# Substitutions in a nanobody directed at a DUF1902 domain-containing protein

The site on this DUF1902 domain-containing protein from Caulobacteraceae posed a mixed chemical problem. A binder had to cover hydrophobic helical side chains, accommodate the carboxylates beside them, and satisfy the backbone of an adjacent strand.

Target sequence: MARTFYVKAIWAPEAEVWCSESDIPGLVLQSETLEEFEDLIRHFAPDLLASNLNIHEAVTIRFDASRQLDVAAA

Starting nanobody (VHH): QVQLVESGGGLVQAGGSLRLSCAASGRTDSINYIGWFRQAPGKERDIVAAIKGKSRAAYYADSVKGRFTISRDNAKNTVYLQMNSLKPEDTAVYYCNAERYDDSVGETKYSWGQGTQVTVSS

The two are predicted to dock like this:
């Protein structure tokens, strides 16, 4: 039975990057695009799961993203 | 092959700042990730920060979040670590590291710099 973790990308408007929020300890990520954000998750999450939680098996990650858009009036 | 040369280490008082540089040469187009590790005496070498390829996509250790910033100058093939609000716990030898995927053998290869000492006095 695969364990499920979450990673959320939250847009930081002043820095103009996506920043991470996660229940994987130590997963601190930044990127300009969500595609690169997913690459960071795939690259760093396995090592953090192994070192911080002693998990050496595949996991499922629920990935959410949120940002606020300001829409001009017609 | 990739060669990495660090510079910018030194002695600084707590609360101070330093900027480390890592000049990369050789087959730099094949670098997938480049970044910094540090090793204090009697401790294992720990990742500090890494940046993906030619982008601004980055990872940070929790212990340096908000204080350190990794960046790069693509024209100079140089990666920087700006270290602000330094603490005595940041004292270590800092190593530049590059992860390269070698297509010819389908393997990940790693290159390391010589290291630069950072000492933070209280």
């Amino acid at each position: 039975m695969a364990r499920t973790f979450y990673v959320k990308a939250i847009w930081a408007p002043e820095a103009e990057v996506w920043c991470s929020e996660s229940d994987i300890p130590g997963l601190v990520l930044q990127s300009e695009t969500l595609e690169e954000f997913e690459d960071l998750i795939r690259h760093f999450a396995p090592d953090l799961l192994a070192s911080n939680l002693n998990i050496h098996e595949a996991v499922t990650i629920r990935f959410d993203a949120s940002r606020q858009l300001d829409v001009a009036a017609a | 092959q990739v060669q990495l040369v660090e510079s910018g280490g030194g002695l600084v008082q707590a609360g101070g700042s330093l900027r480390l540089s890592c000049a990369a040469s050789g087959r730099t187009d094949s670098i997938n990730y480049i970044g910094w590790f540090r090793q204090a005496p009697g401790k294992e070498r720990d990742i500090v920060a890494a940046i993906k390829g030619k982008s601004r996509a980055a990872y940070y250790a929790d212990s340096v979040k908000g204080r350190f910033t990794i960046s790069r100058d693509n024209a100079k093939n140089t990666v920087y670590l700006q270290m602000n609000s330094l603490k005595p716990e940041d004292t270590a030898v800092y190593y530049c590291n590059a992860e390269r995927y070698d297509d010819s053998v389908g393997e990940t290869k790693y290159s390391w710099g010589q290291g630069t000492q950072v000492t933070v006095s209280s």

All structures and binding changes came from a structure prediction model's assessment of each variant, and none was measured. Residues are numbered sequentially along each chain, not by an antibody scheme.

In the starting model, binder A58 and Y60 formed backbone hydrogen bonds with target Q30 and V28, respectively. Binder Y33, A50 and Y59 gathered around target F44, while binder K52, S55 and R56 engaged target D39, E36 and E32. Each mutant was made from, and compared with, the running best, initially this starting design.

## A57N+A58W

The CDR2 mutant A57N+A58W was predicted to bind far worse than the starting design. Binder A57 had rested against target S31, E36 and L40, beside the backbone bond from binder A58 to target Q30. The mutant could not be placed reliably. Crowding by the larger side chains was plausible, but neither substitution could be singled out.

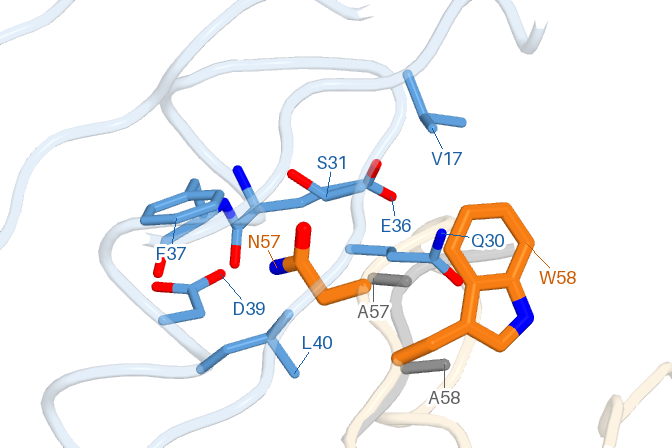
A57N+A58W laid onto the earlier pose near target Q30, S31, E36 and L40, with old side chains gray, new ones orange and target residues blue. Each close-up shows one of several predicted models, with close polar atoms joined by dashes; some don't hold up in repeat predictions, and the text doesn't count them.

## A58M

A58M alone gave much worse predicted binding, with no dependable pose. Methionine retains the backbone groups through which binder A58 had bonded to target Q30, so the difficulty probably lay in accommodating its longer side chain.

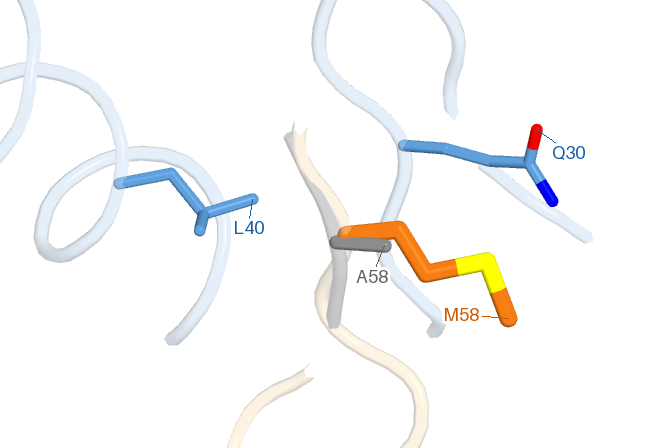
Binder A58M with target Q30 and L40.

## Y33W

With Y33W in CDR1, the nanobody was predicted to bind far worse. Binder Y33 had lain against the helical target residues L40, H43 and F44, whereas the tryptophan's contacts were uncertain. Aromatic character alone was apparently insufficient, perhaps because the wider indole fitted this surface poorly.

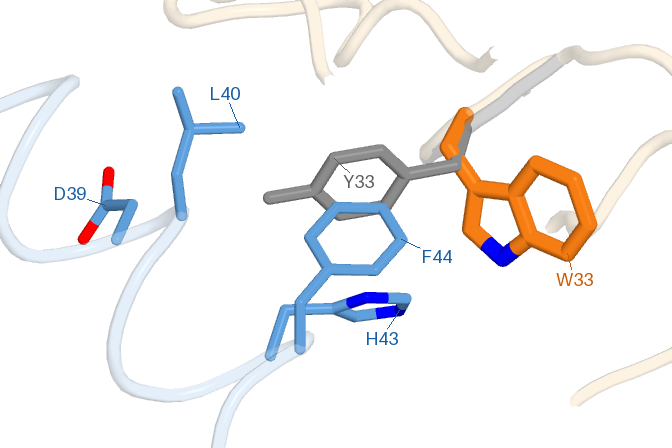
Y33W laid onto the earlier pose, with target D39, L40, H43 and F44.

## A58T

Predicted binding was also far worse for A58T. The pairing of binder residue 58 with target Q30 could no longer be established. Threonine generally suits strands, so the result suggested that even a modest, branched side chain was too large here.

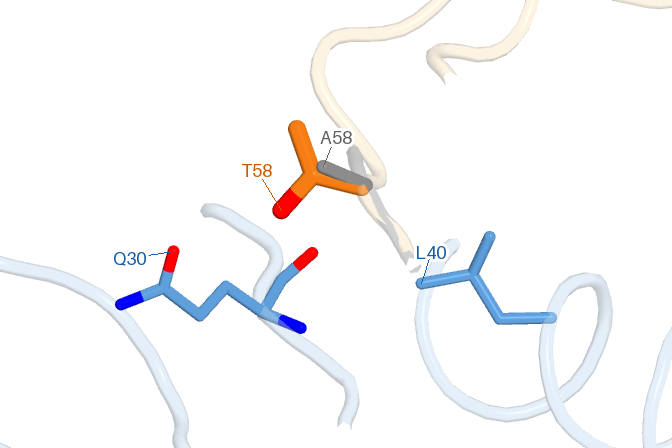
A58T superimposed on the earlier pose, beside target Q30 and L40.

## A58Y+Y59W

A58Y+Y59W was predicted to bind much worse than the running best. Binder A58 had paired with the target strand, and binder Y59 had spanned target L29 on that strand and F44 on the helix. Enlarging both may have hindered this close approach, although no trustworthy complex was obtained to show it.

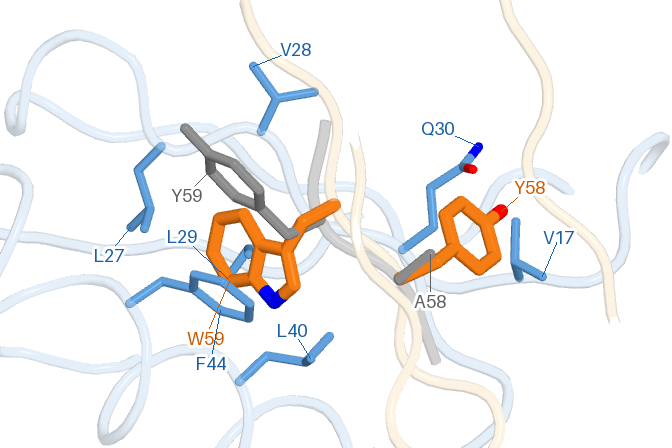
A58Y+Y59W laid onto the earlier pose, near target L29, Q30, L40 and F44.

## S55T+Y59D

Combining S55T+Y59D in CDR2 made predicted binding far worse. Binder S55 had hydrogen-bonded to target E36, and binder Y59 had covered target L29 and F44; the new contacts were unresolved. Aspartate would be costly to bury on that hydrophobic patch, though the threonine may also have contributed.

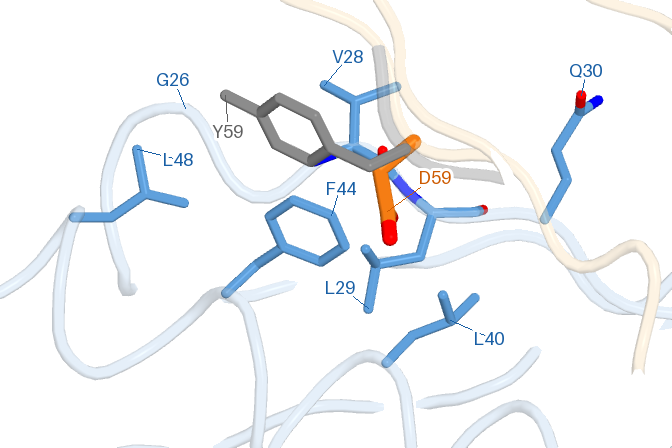
Y59D overlaid on the earlier pose, with target L29, F44 and L48.

## N32K+Y59R

The N32K+Y59R mutant was predicted to bind far worse, and its orientation was uncertain. Binder N32, in CDR1, had only grazed target H43, while binder Y59 had lain on target L29 and F44. Positive charge might seem suited to an acidic site, but here it apparently did not compensate for removing an aromatic ring from a nonpolar contact.

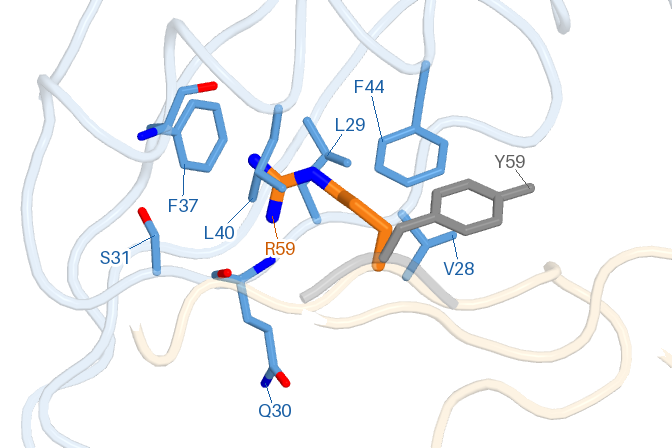
Y59R laid onto the earlier pose, near target L29, L40 and F44.

## K52S+A57S

For K52S+A57S, modelled binding was much worse. The CDR2 pair removed the salt bridge from binder K52 to target D39 and added a hydroxyl where binder A57 had met target S31, E36 and L40. No reliable pose emerged. Serine at 52 may have been too short to reach the helix, but the two effects were not separated.

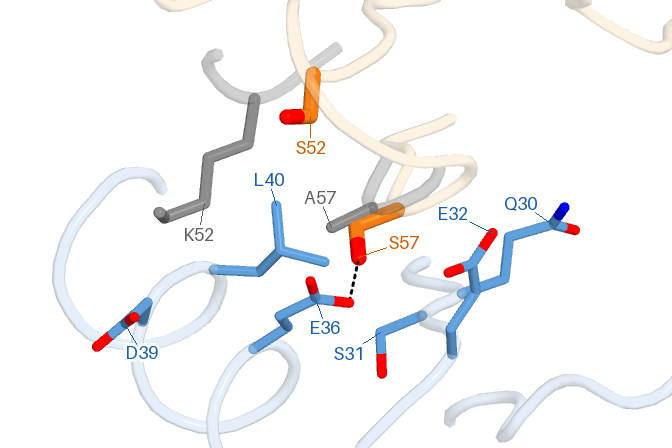
K52S+A57S with target S31, E32, E36, D39 and L40.

## A58P

A58P was predicted to bind far worse. The nanobody adopted a different pose, in which binder P58 had no persistent contact with the target. Proline lacks an amide hydrogen and restricts the backbone, which probably made it a poor partner for the original pairing with target Q30.

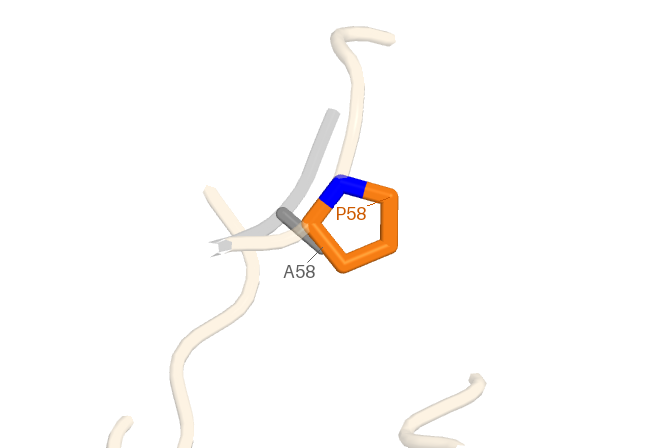
A58P, with the earlier binder laid onto the mutant's pose and no target residue near enough to draw.

## S55P

Introducing S55P left the nanobody predicted to bind much worse, without a well-defined placement. Binder S55 had hydrogen-bonded to target E36, and proline offers a carboxylate no donor. Loss of that bond or distortion of the CDR2 loop could have been responsible.

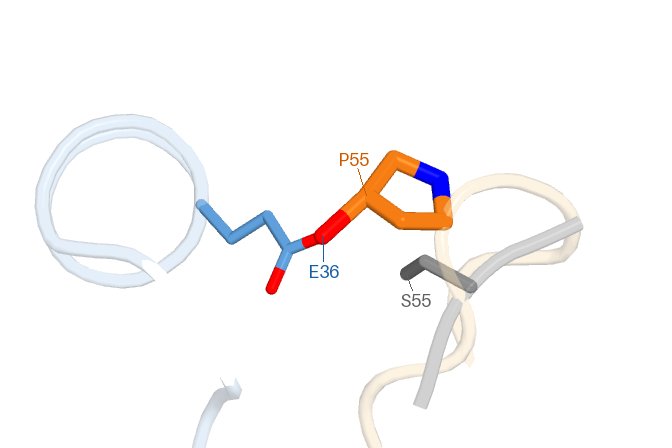
Binder S55P beside target E36.

## I34V

The CDR1 mutant I34V was predicted to bind better and became the running best. Neither isoleucine nor valine at this position made sustained contact with the target, so the contacts did not explain the gain. An indirect effect on neighbouring binder Y33 was conceivable. V34 was carried forward.

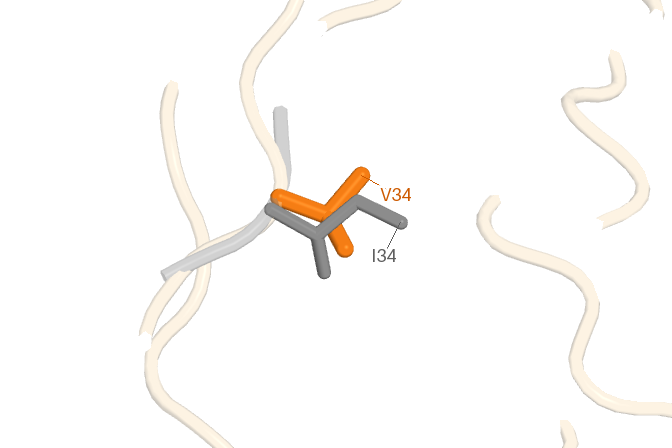
Binder I34V, with no target residue near enough to draw.

## A58Y

On the I34V background, A58Y was predicted to bind far worse. The backbone bond from binder A58 to target Q30 gave way to an uncertain arrangement. Tyrosine was thus unfavorable even without Y59W, consistent with limited room at position 58.

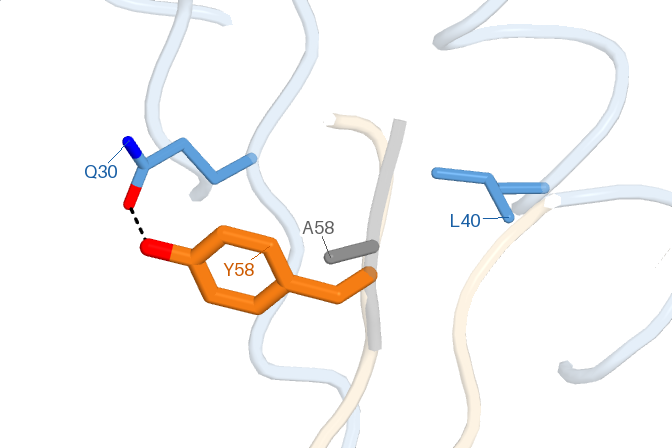
Binder A58Y with target Q30 and L40.

## Y33L+R56H

Y33L+R56H showed much worse predicted binding than the running best and could not be positioned with confidence. Binder Y33 had covered target L40, H43 and F44, and binder R56 in CDR2 had formed a salt bridge with target E32. Leucine lacks the flat ring, and histidine is shorter than arginine and mostly neutral, so either substitution could have been costly.

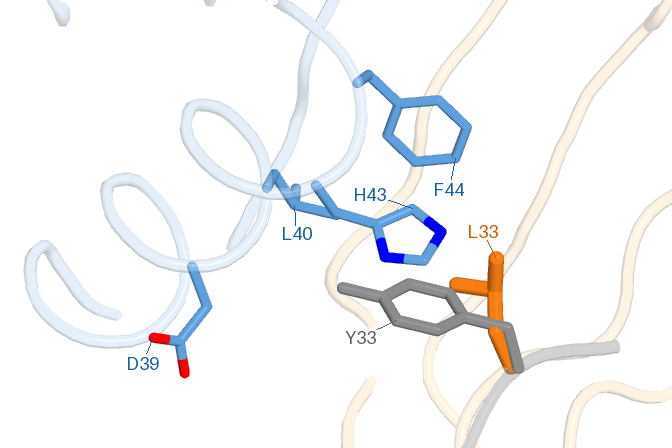
Y33L with target D39, L40, H43 and F44.

## Y33V+A58L

The nanobody carrying Y33V+A58L was predicted to bind far worse. The pair shrank the side chain facing target L40, H43 and F44 and enlarged the residue paired with target Q30. New contacts could not be assigned. Given the earlier results at binder position 58, the leucine might have sufficed for the loss, leaving the valine's role unclear.

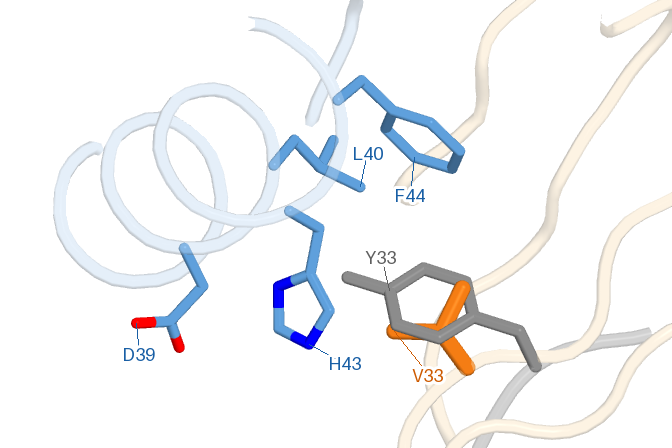
Y33V with target D39, L40, H43 and F44.

## Y59F+K109L

Y59F+K109L was predicted to bind better, and both substitutions joined I34V in the running best. Binder F59 kept the tyrosine's contacts with target L29 and F44 and also reached target L48. Removing the hydroxyl plausibly suited this nonpolar patch. Binder residue 109, in CDR3, had no lasting target contact before or after, but an indirect contribution could not be excluded.

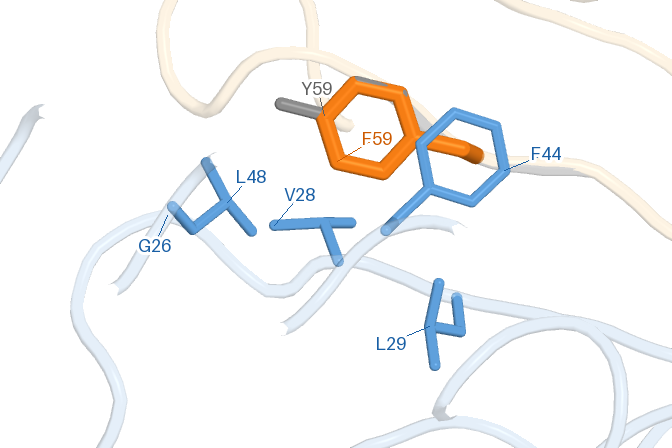
Y59F with target V28, L29, F44 and L48.

## A57G+F59T

With A57G+F59T, predicted binding became far worse and the pose was indeterminate. Glycine removed the binder methyl group near target S31, E36 and L40, while threonine replaced the ring lying on target L29, F44 and L48. Reduced hydrophobic coverage, perhaps with a more flexible CDR2, was a likely cause.

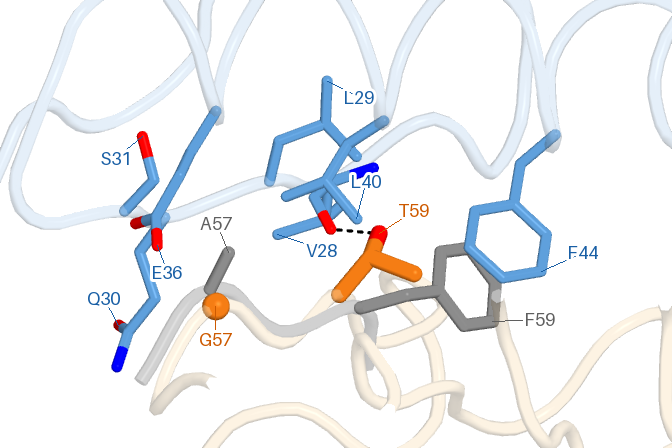
A57G+F59T with target L29, S31, E36, L40 and F44.

## Y33W+R56I

Y33W+R56I was predicted to bind much worse, and no credible complex resulted. Tryptophan, in place of the binder tyrosine on target L40, H43 and F44, had already been unfavorable alone. Isoleucine could not preserve the salt bridge from binder R56 to target E32, although its separate cost remained unknown.

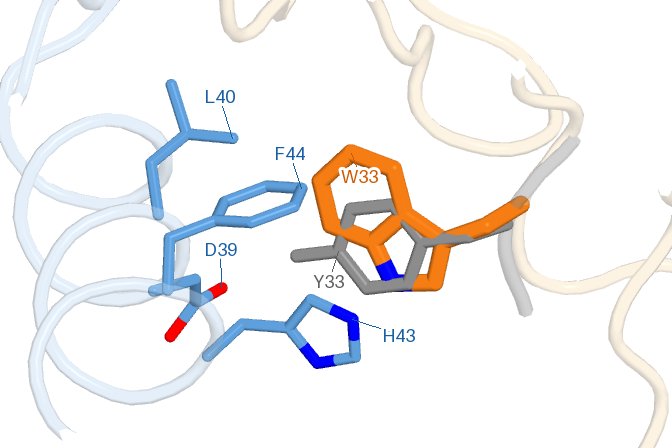
Y33W with target D39, L40, H43 and F44.

## K52M+A57S

The K52M+A57S mutant was predicted to bind better and became the running best. Binder residue 52 exchanged its salt bridge with target D39 for packing against target E36 and L40. Binder S57 stayed against target S31 and E36, lost the alanine's contact with L40, and hydrogen-bonded to target E36 and the backbone of E32. Elsewhere, binder I47 came against target F44, and binder R56 gained a hydrogen bond to the backbone of target E16 and another from its own backbone to target E32.

A57S had also been present in the unfavorable K52S+A57S mutant. The contrast suggested that position 52 needed a long side chain, with or without charge, although the two backgrounds differed.

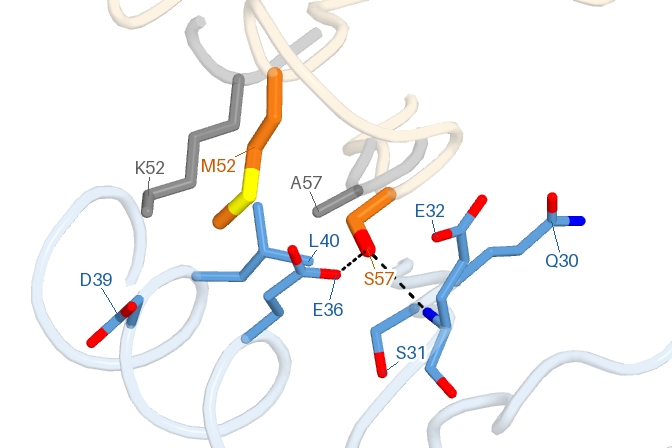
K52M+A57S with target S31, E32, E36, D39 and L40.

## I34V+K52M+A57S+Y59F+K109L

The best design overall carried I34V+K52M+A57S+Y59F+K109L. It was predicted to bind far better than the starting nanobody, and its interface was modelled with confidence.

Final sequence: QVQLVESGGGLVQAGGSLRLSCAASGRTDSINYVGWFRQAPGKERDIVAAIMGKSRSAFYADSVKGRFTISRDNAKNTVYLQMNSLKPEDTAVYYCNAERYDDSVGETLYSWGQGTQVTVSS

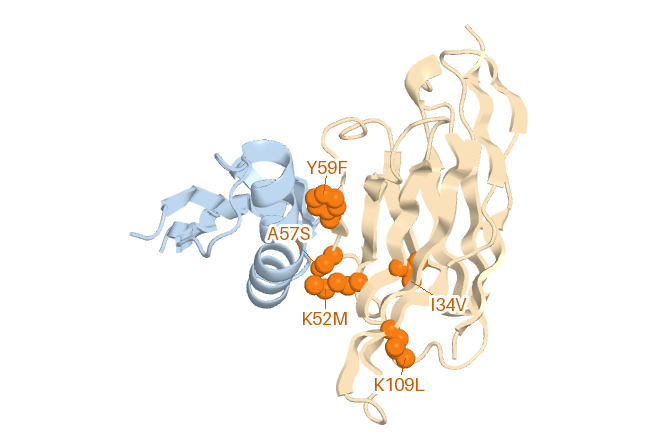
The whole final complex, with the target pale blue, the binder pale orange and side chains that differ from the start as orange spheres.

## What the predictions favored

The predictions favored a binder that paired its backbone with the target strand, through binder A58 and Y60 opposite target Q30 and V28. Alanine was preferred at 58: methionine, threonine, proline and tyrosine were each strongly unfavorable alone. A position that bonds through its backbone can therefore still be selective about its side chain.

On the hydrophobic surface around target F44, the favored binder residues were Y33 and F59, supported by I47 and A50. Tyrosine was also accommodated at 59. Tryptophan at 33 was disfavored, as were double mutants carrying aliphatic residues at 33 or charged, small polar or larger aromatic residues at 59.

Near target E32 and E36, the best model used binder S55, R56 and S57 as hydrogen-bonding partners, with the long, nonpolar M52 against target E36 and L40. It kept the salt bridge to target E32, whereas the one to D39 was dispensable in this combination. Binder E99 hydrogen-bonded to target H43, and binder V34 was favored without evident contact. Overall, the predictions argued for keeping a six-membered aromatic ring at binder positions 33 and 59, and against proline at 55, anything larger than alanine at 58 and, more tentatively, a short side chain at 52.